The target was a bacterial DUF86 domain-containing protein.

Target sequence: MTLPLEREAVLPRIDGIRKNIQRLQKLGELPLEDFQEGDSFDLAQHHLRLALEGVFHISSHVLSRLPGGRAVEYREIAQKLGDLGVVEKKFAEERLVPMAKLRNLLVHHYADIDPKRLYITVKEHLSDIETFLRHMKTLLEHPEKFDLEVK

Starting minibinder sequence: SYKDMTEKELADEFLRVADEYDEAKKKDPKSEKTQNLKAQMNAIYDELIEVGGPDSKVVRALAWMLLSIQIGDDDDPNFAADVRRLVEAVQ

Here is the predicted structure of the unmutated complex.
């Protein structure tokens, strides 16, 4: 017997992630020299952290509804989504695990982050967050694949 | 030294240093040698950005891997092999 997935735990967080992505897209359109100046770099860190936290909050809810899914650390959450087939294992290993590491970097070492490398990350990896959101929408549309219901 | 290299030469140098890094890390992850090899990889990547720009396929392929190594949080036991796979996929 599994508890249902709750739309209210997922859909508002998807909306929040998309709003953060929109802000990040605009920041990534800046020339590098403008990105690394003033407020832009701080805003990029802020919006990326919030988007990644949203990813792992949704993921934690999903795992809580699956047998053997409990995880505390974001890296473990990423690994279990792949192990349980919620996302492809390759996507979890190559994209979600690095997202967990990046979120930890943004929280614990934000003063040491190289603006050039963050800029490249923002330009390269927003599509990976979008791919995660597509997996979540597919899960909500086909929960029976995991013997789940949505309410 | 790195300023005279092409993007391909820098990528090849990065891969060679990454191999040495994995070997040194196995012996002692906190040794001066391991830390110097980490610094070399960071310097090569910075030059890759300068030469290839932020839209370079190599620069973008390595972006995730190198953020984690910047602060010493590298728990990939096959770092060099993973880096090589990513670089070769875009070349």
């Amino acid at each position: 017997m599994t508890l249902p997935l709750e739309r209210e735990a997922v859909l508002p967080r998807i909306d929040g992630i998309r709003k953060n992505i929109q802000r990040l897209q605009k920041l990534g359109e800046l020339p590098l020299e403008d990105f690394q100046e003033g407020d832009s770099f701080d805003l990029a860190q802020h919006h990326l952290r919030l988007a990644l936290e949203g990813v792992f909050h949704i993921s934690s809810h999903v795992l809580s509804r699956l047998p053997g899914g409990r995880a505390v650390e974001y890296r473990e959450i990423a690994q279990k989504l792949g192990d349980l087939g919620v996302v492809e294992k390759k996507f979890a290993e190559e994209r979600l695990v690095p997202m967990a590491k990046l979120r930890n970097l943004l929280v614990h070492h934000y003063a040491d982050i190289d603006p050039k490398r963050l800029y490249i990350t923002v330009k390269e990896h927003l599509s990976d967050i979008e791919t995660f959101l597509r997996h979540m929408k597919t899960l909500l549309e086909h929960p029976e694949k995991f013997d789940l219901e949505v309410k | 030294s790195y300023k005279d290299m092409t993007e391909k030469e820098l990528a090849d140098e990065f891969l060679r240093v990454a191999d040495e890094y994995d070997e040194a890390k196995k012996k002692d992850p906190k040794s001066e040698k391991t830390q110097n090899l980490k610094a070399q990889m960071n310097a090569i990547y910075d030059e890759l950005i300068e030469v290839g720009g932020p839209d370079s396929k190599v620069v973008r392929a390595l972006a995730w891997m190198l953020l984690s190594i910047q602060i010493g949080d590298d728990d990939d036991p096959n770092f060099a092999a993973d880096v090589r796979r990513l670089v070769e996929a875009v070349q």

All structures and binding outcomes here were predicted by computation, and none came from an assay.

## Variant 1: N42Y

With N42Y, recognition of the target was predicted to deteriorate. In the starting design, N42 on binder helix 2 hydrogen-bonded to target R117 through both side chain and backbone. The variant could not be placed reliably on the target, perhaps because a bulky ring could not reproduce the small amide's bonding geometry. The starting design remained the incumbent.

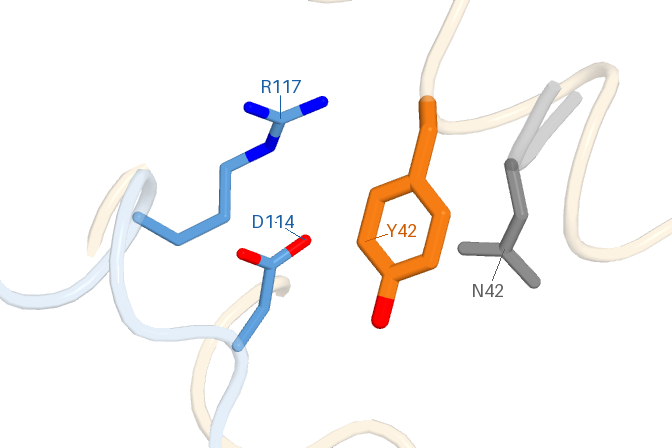
N42Y beside target D114 and R117, with the old side chain gray, the new one orange and target residues blue. In every panel, a dashed line is a polar contact in that particular model; the text counts only contacts that most of the models share.

## Variant 2: Y45L, E50D, R60A

Introducing Y45L, E50D and R60A gave far looser predicted binding. On binder helix 2, Y45 had rested against target R117 and E50 had paired with target K116, while R60 on helix 3 had formed a salt bridge with target E124. No dependable binding arrangement emerged. Shortening one charged side chain and removing another may have cost both ion pairs, but the swaps could not be judged separately. None was kept.

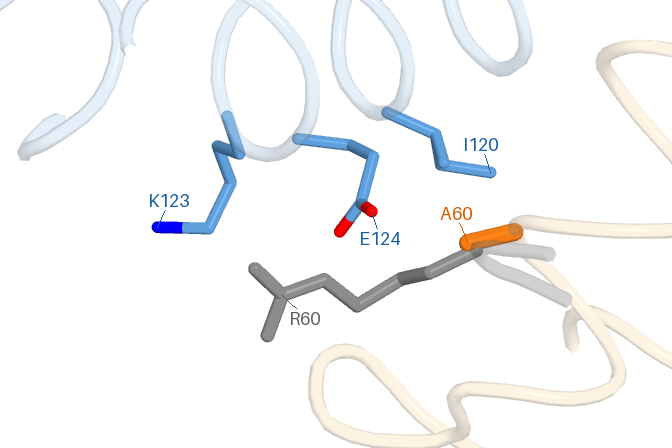
R60A near target I120, K123 and E124, with the variant laid onto the earlier design's pose.

## Variant 3: A63L, W64D, Q70R

After A63L, W64D and Q70R, the binder showed a large loss in computed affinity, and its position became uncertain. Binder loop residue W64 had nestled among target P98, M99, L102, T121 and H125, hydrogen-bonding to H125 and D128. Binder A63 had only grazed the target, and Q70 on helix 4 had bonded to the backbone of target D112. A small acid in tryptophan's largely nonpolar site, near target D128, was a plausible cause, though not an isolated one. The incumbent stayed.

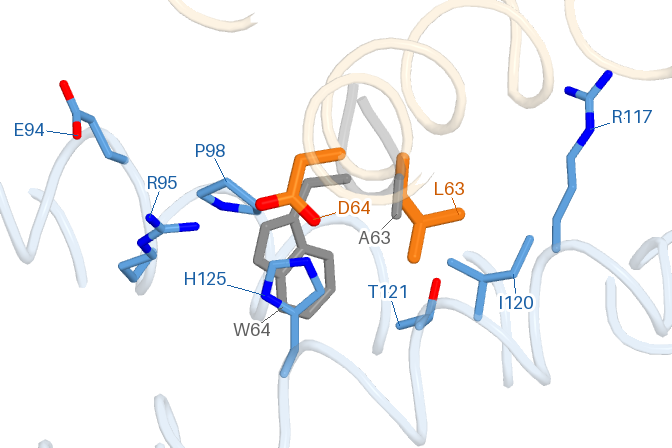
W64D and A63L laid onto the earlier design's pose, with target E94, R95, P98, R117, I120, T121 and H125.

## Variant 4: N42E

The N42E variant looked like a worse binder than the incumbent in the prediction, and was dropped. An acid might have seemed a natural partner for target R117, yet no trustworthy complex was obtained. The two kinds of hydrogen bond made by binder N42 may have depended on a close fit that the longer glutamate could not keep.

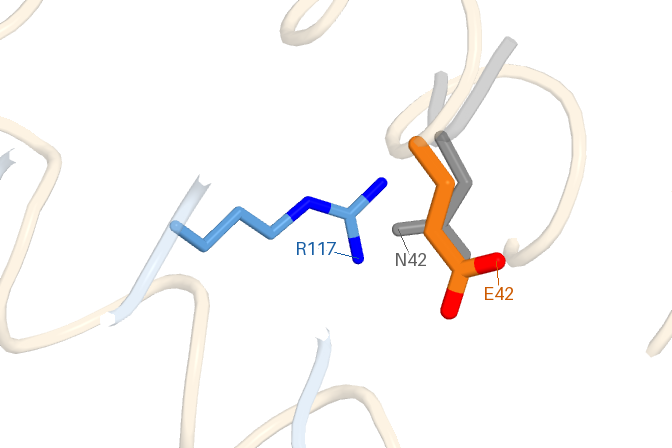
N42E beside target R117.

## Variant 5: Y45F

The Y45F variant's affinity was estimated to be close to the incumbent's. Phenylalanine lay against target R117 as tyrosine had, suggesting that the hydroxyl mattered little. Elsewhere, binder A63 gained contact with target I120, and binder W64 lost its hydrogen bond to target H125. The swap was not carried forward.

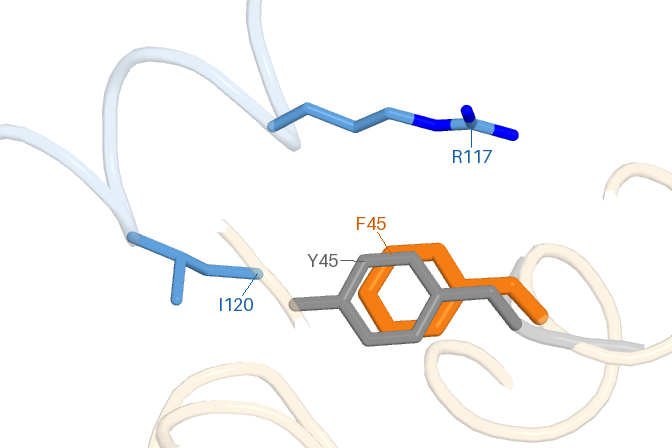
Y45F with target R117 and I120.

## Variant 6: R60K

With R60K, binding would probably be untouched, according to the computation. Lysine preserved the positive charge, the packing and the salt bridge with target E124, and added a backbone hydrogen bond to target H125. Binder M65 also reached target P98, while binder D55 came near the like-charged target E124. These shifts brought no net benefit, and R60 stayed.

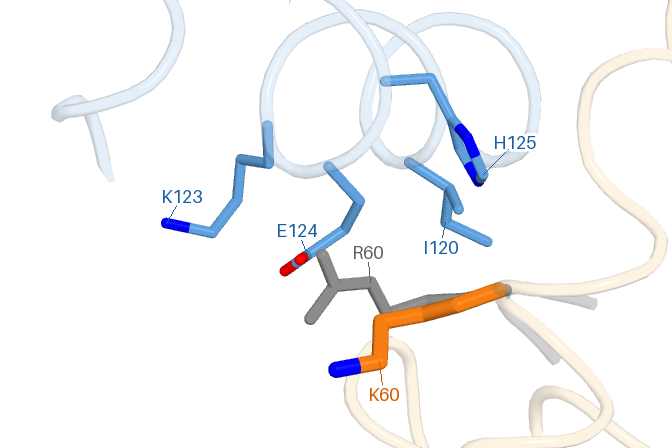
R60K with target I120, K123, E124 and H125.

## Variant 7: I71Y

With I71Y, recognition of the target was expected to continue essentially unaltered. I71 on binder helix 4 had leaned on target L105 and H109. Tyrosine kept L105, exchanged H109 for D112, and hydrogen-bonded to the target backbone at D112 and D114. Binder S68 also met target K101. However, binder L66 lost its backbone bond to target R117, and binder R85 approached the positive target K90, possibly offsetting the gains. The incumbent stood.

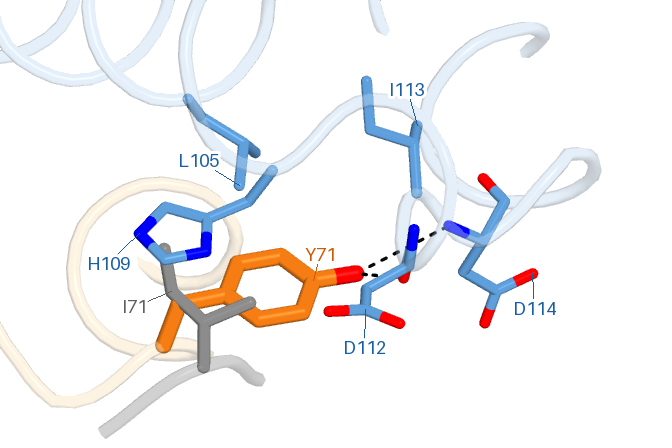
I71Y with target L105, H109, D112, I113 and D114.

## Variant 8: D75W

When D75W was introduced, modelled binding became much looser. Binder loop residue D75 had formed a salt bridge with target R75, and the variant had no reliable placement. Exchanging an acid for a large neutral ring probably suited this positive patch poorly, although lost charge and added bulk could not be told apart. The swap was discarded.

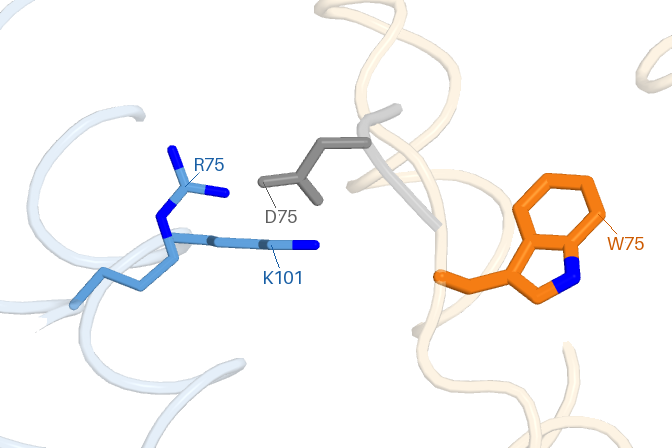
D75W laid onto the earlier design's pose, beside target R75 and K101.

## Variant 9: N42W

After N42W, the binder showed a steep loss in predicted affinity relative to the incumbent, which was retained. No credible complex remained to show what became of the hydrogen bonds to target R117. Tyrosine, glutamate and tryptophan were all larger than asparagine, and the largest fared worst, consistent with a cramped site suited to a compact amide.

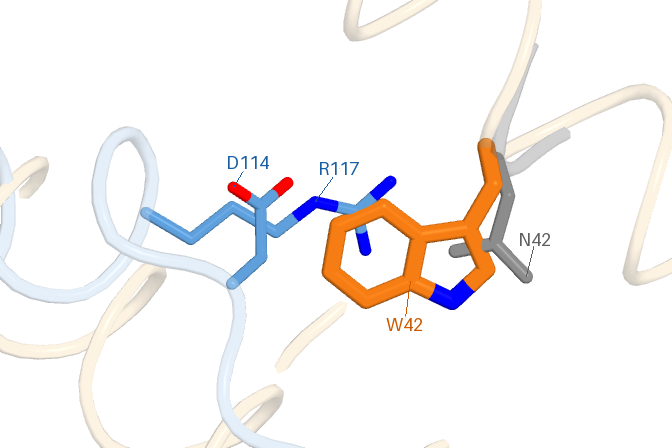
N42W laid onto the earlier design's pose, beside target D114 and R117.

## Variant 10: I71W

As modelled, the I71W variant looked like neither a better nor a worse binder than the incumbent. Tryptophan touched target L105 and H109, just as isoleucine had. Taken with I71Y, this suggested that the position had room for large rings but gained little from them. I71 stayed.

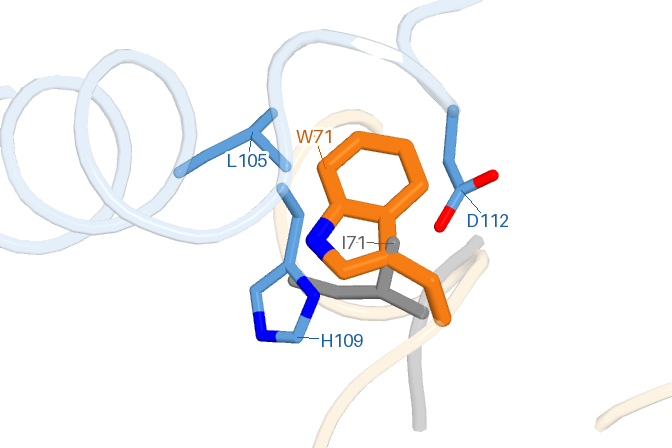
I71W with target L105, H109 and D112.

## Variant 11: S68V

The S68V variant's affinity was estimated to be higher than the incumbent's. S68 on binder helix 4 had made no lasting contact with the target, whereas valine settled against target K101. Binder A63 and L67 also gained packing with target I120 and L118, respectively. Valine's methyl groups likely suited the nonpolar stem of the lysine and may have helped seat the helix. This variant became the incumbent.

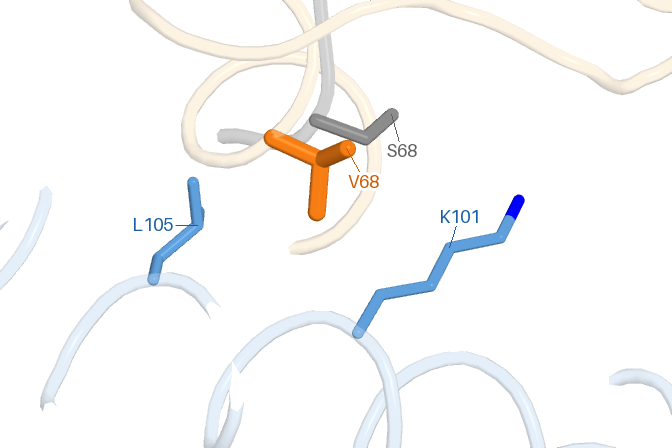
S68V with target K101 and L105.

## Variant 12: R60A, I71G, N78R

With R60A, I71G and N78R added, the prediction was that binding would be compromised. Binder position 60 lost its salt bridge to target E124 and its bond to the K123 backbone, making only a backbone hydrogen bond to target H125. Glycine at 71 gave up nearly all of isoleucine's packing against target L105, H109, D112 and I113. Binder loop position 78, previously unengaged, now put a positive charge near target R75.

Salt bridges to target R75 and K101 also passed from binder D75 to D76. Any of the three swaps could have contributed to the decline, and the S68V design remained the incumbent.

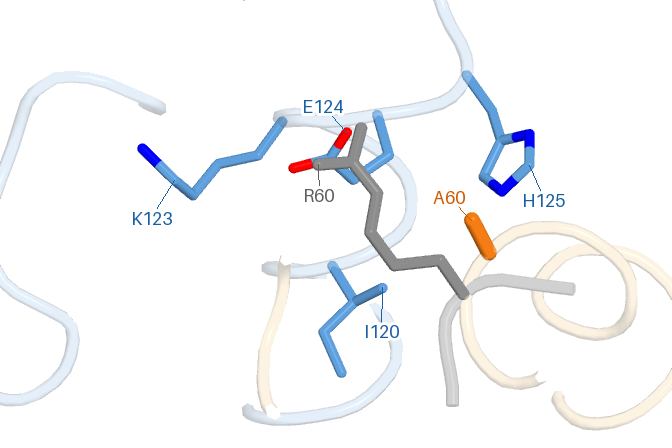
R60A with target I120, K123, E124 and H125.

## Variant 13: Y45I, D46N, M65Y

With Y45I, D46N and M65Y, recognition of the target was predicted to improve greatly. On binder helix 2, I45 maintained the packing against target R117. Binder D46 had formed a salt bridge with that arginine but sat near the negative target D114; neutral N46 hydrogen-bonded to the arginine without that repulsion. On binder helix 4, Y65 lay against target P98, where M65 had held no consistent contact.

Nearby, binder A63 shifted from target I120 to H125, and binder P54 replaced R60 in packing against target E124. Charge relief and the new ring contact were both plausible explanations, but neither was tested alone. All three swaps joined S68V in the new incumbent.

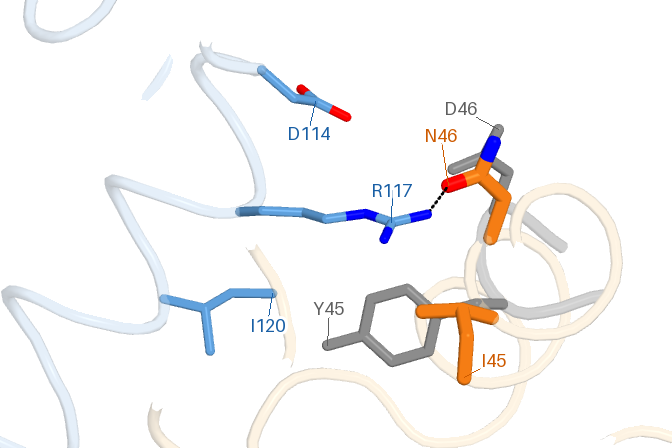
D46N and Y45I with target D114, R117 and I120.

## Variant 14: E7D

Introducing E7D gave tighter computed binding. Neither glutamate nor aspartate at this position on binder helix 1 engaged the target, and the only new contact was binder D76 resting against target K101. The contacts did not explain how the swap helped. It was carried into the incumbent.

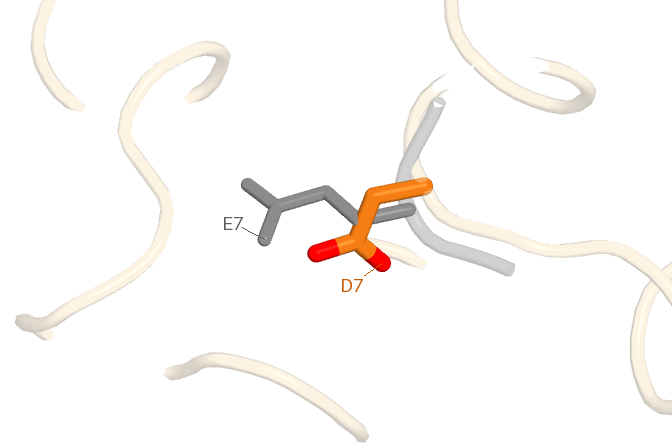
E7D, with no target residue close enough to be drawn.

## Variant 15: I69S, D73P, R85P

After I69S, D73P and R85P, the binder showed rough parity with the incumbent in predicted affinity. S69 on binder helix 4 hydrogen-bonded to target R117, which isoleucine had only brushed. Proline at binder position 73 gave up packing and a salt bridge with target K101, and proline at 85, on helix 5, lost a glancing contact with target E93. Binder Y65 gained a hydrogen bond to target K101, and binder A63 and L67 met target R95 and T121, respectively. Gains and losses may have balanced, and the swaps were not kept.

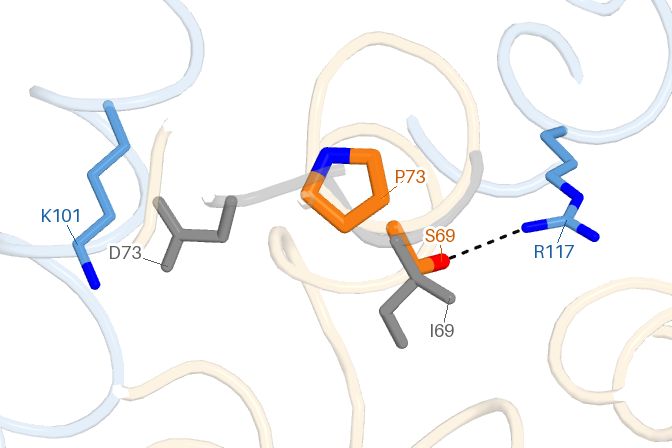
I69S and D73P with target K101 and R117.

## The final design and what the target wanted

The best design was variant 14, carrying E7D, Y45I, D46N, M65Y and S68V. It was predicted to bind far better than the start, with a confidently modelled interface.

Final sequence: SYKDMTDKELADEFLRVADEYDEAKKKDPKSEKTQNLKAQMNAIINELIEVGGPDSKVVRALAWYLLVIQIGDDDDPNFAADVRRLVEAVQ

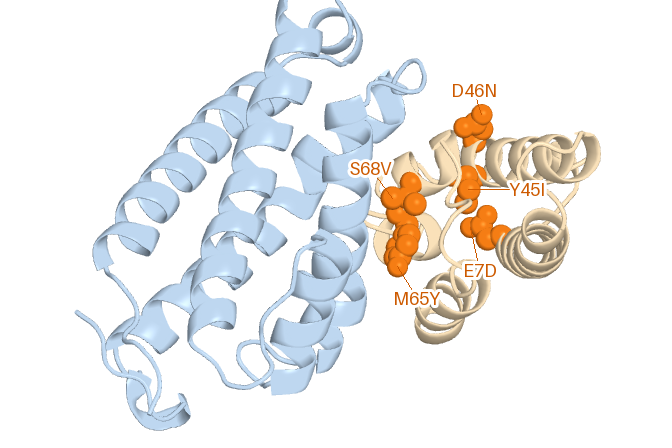
The final complex, with the target pale blue, the binder pale orange and side chains that differ from the start as orange spheres.

The predictions favored a binder that surrounded target R117 with compact amides at 42 and 46, nonpolar packing at 45, 66 and 67, and a glutamine at 70 that also bonded to the target backbone at D112 and D114. Binder W64 appeared to be a second anchor, filling the site around target P98, M99 and L102 and hydrogen-bonding to D128. Beside it, the best design had an aromatic ring at 65 against target P98 and a small hydrophobic side chain at 68 against target K101. Binder I49 and V59 covered target I120.

At the edges, the favored design matched positive target residues with acids: binder E50 for K116, and an acidic loop for R75 and K101, engaged in the end through binder D73 and D76. Binder position 60 tolerated arginine or lysine, and 71 tolerated isoleucine or a large ring.

The predictions disfavored larger side chains at binder position 42 and tryptophan in place of D75. Less certainly, because the swaps came in groups, they argued against an acid at 64, stripping the side chains at 60 or 71, and placing like charges beside target R75 or D114.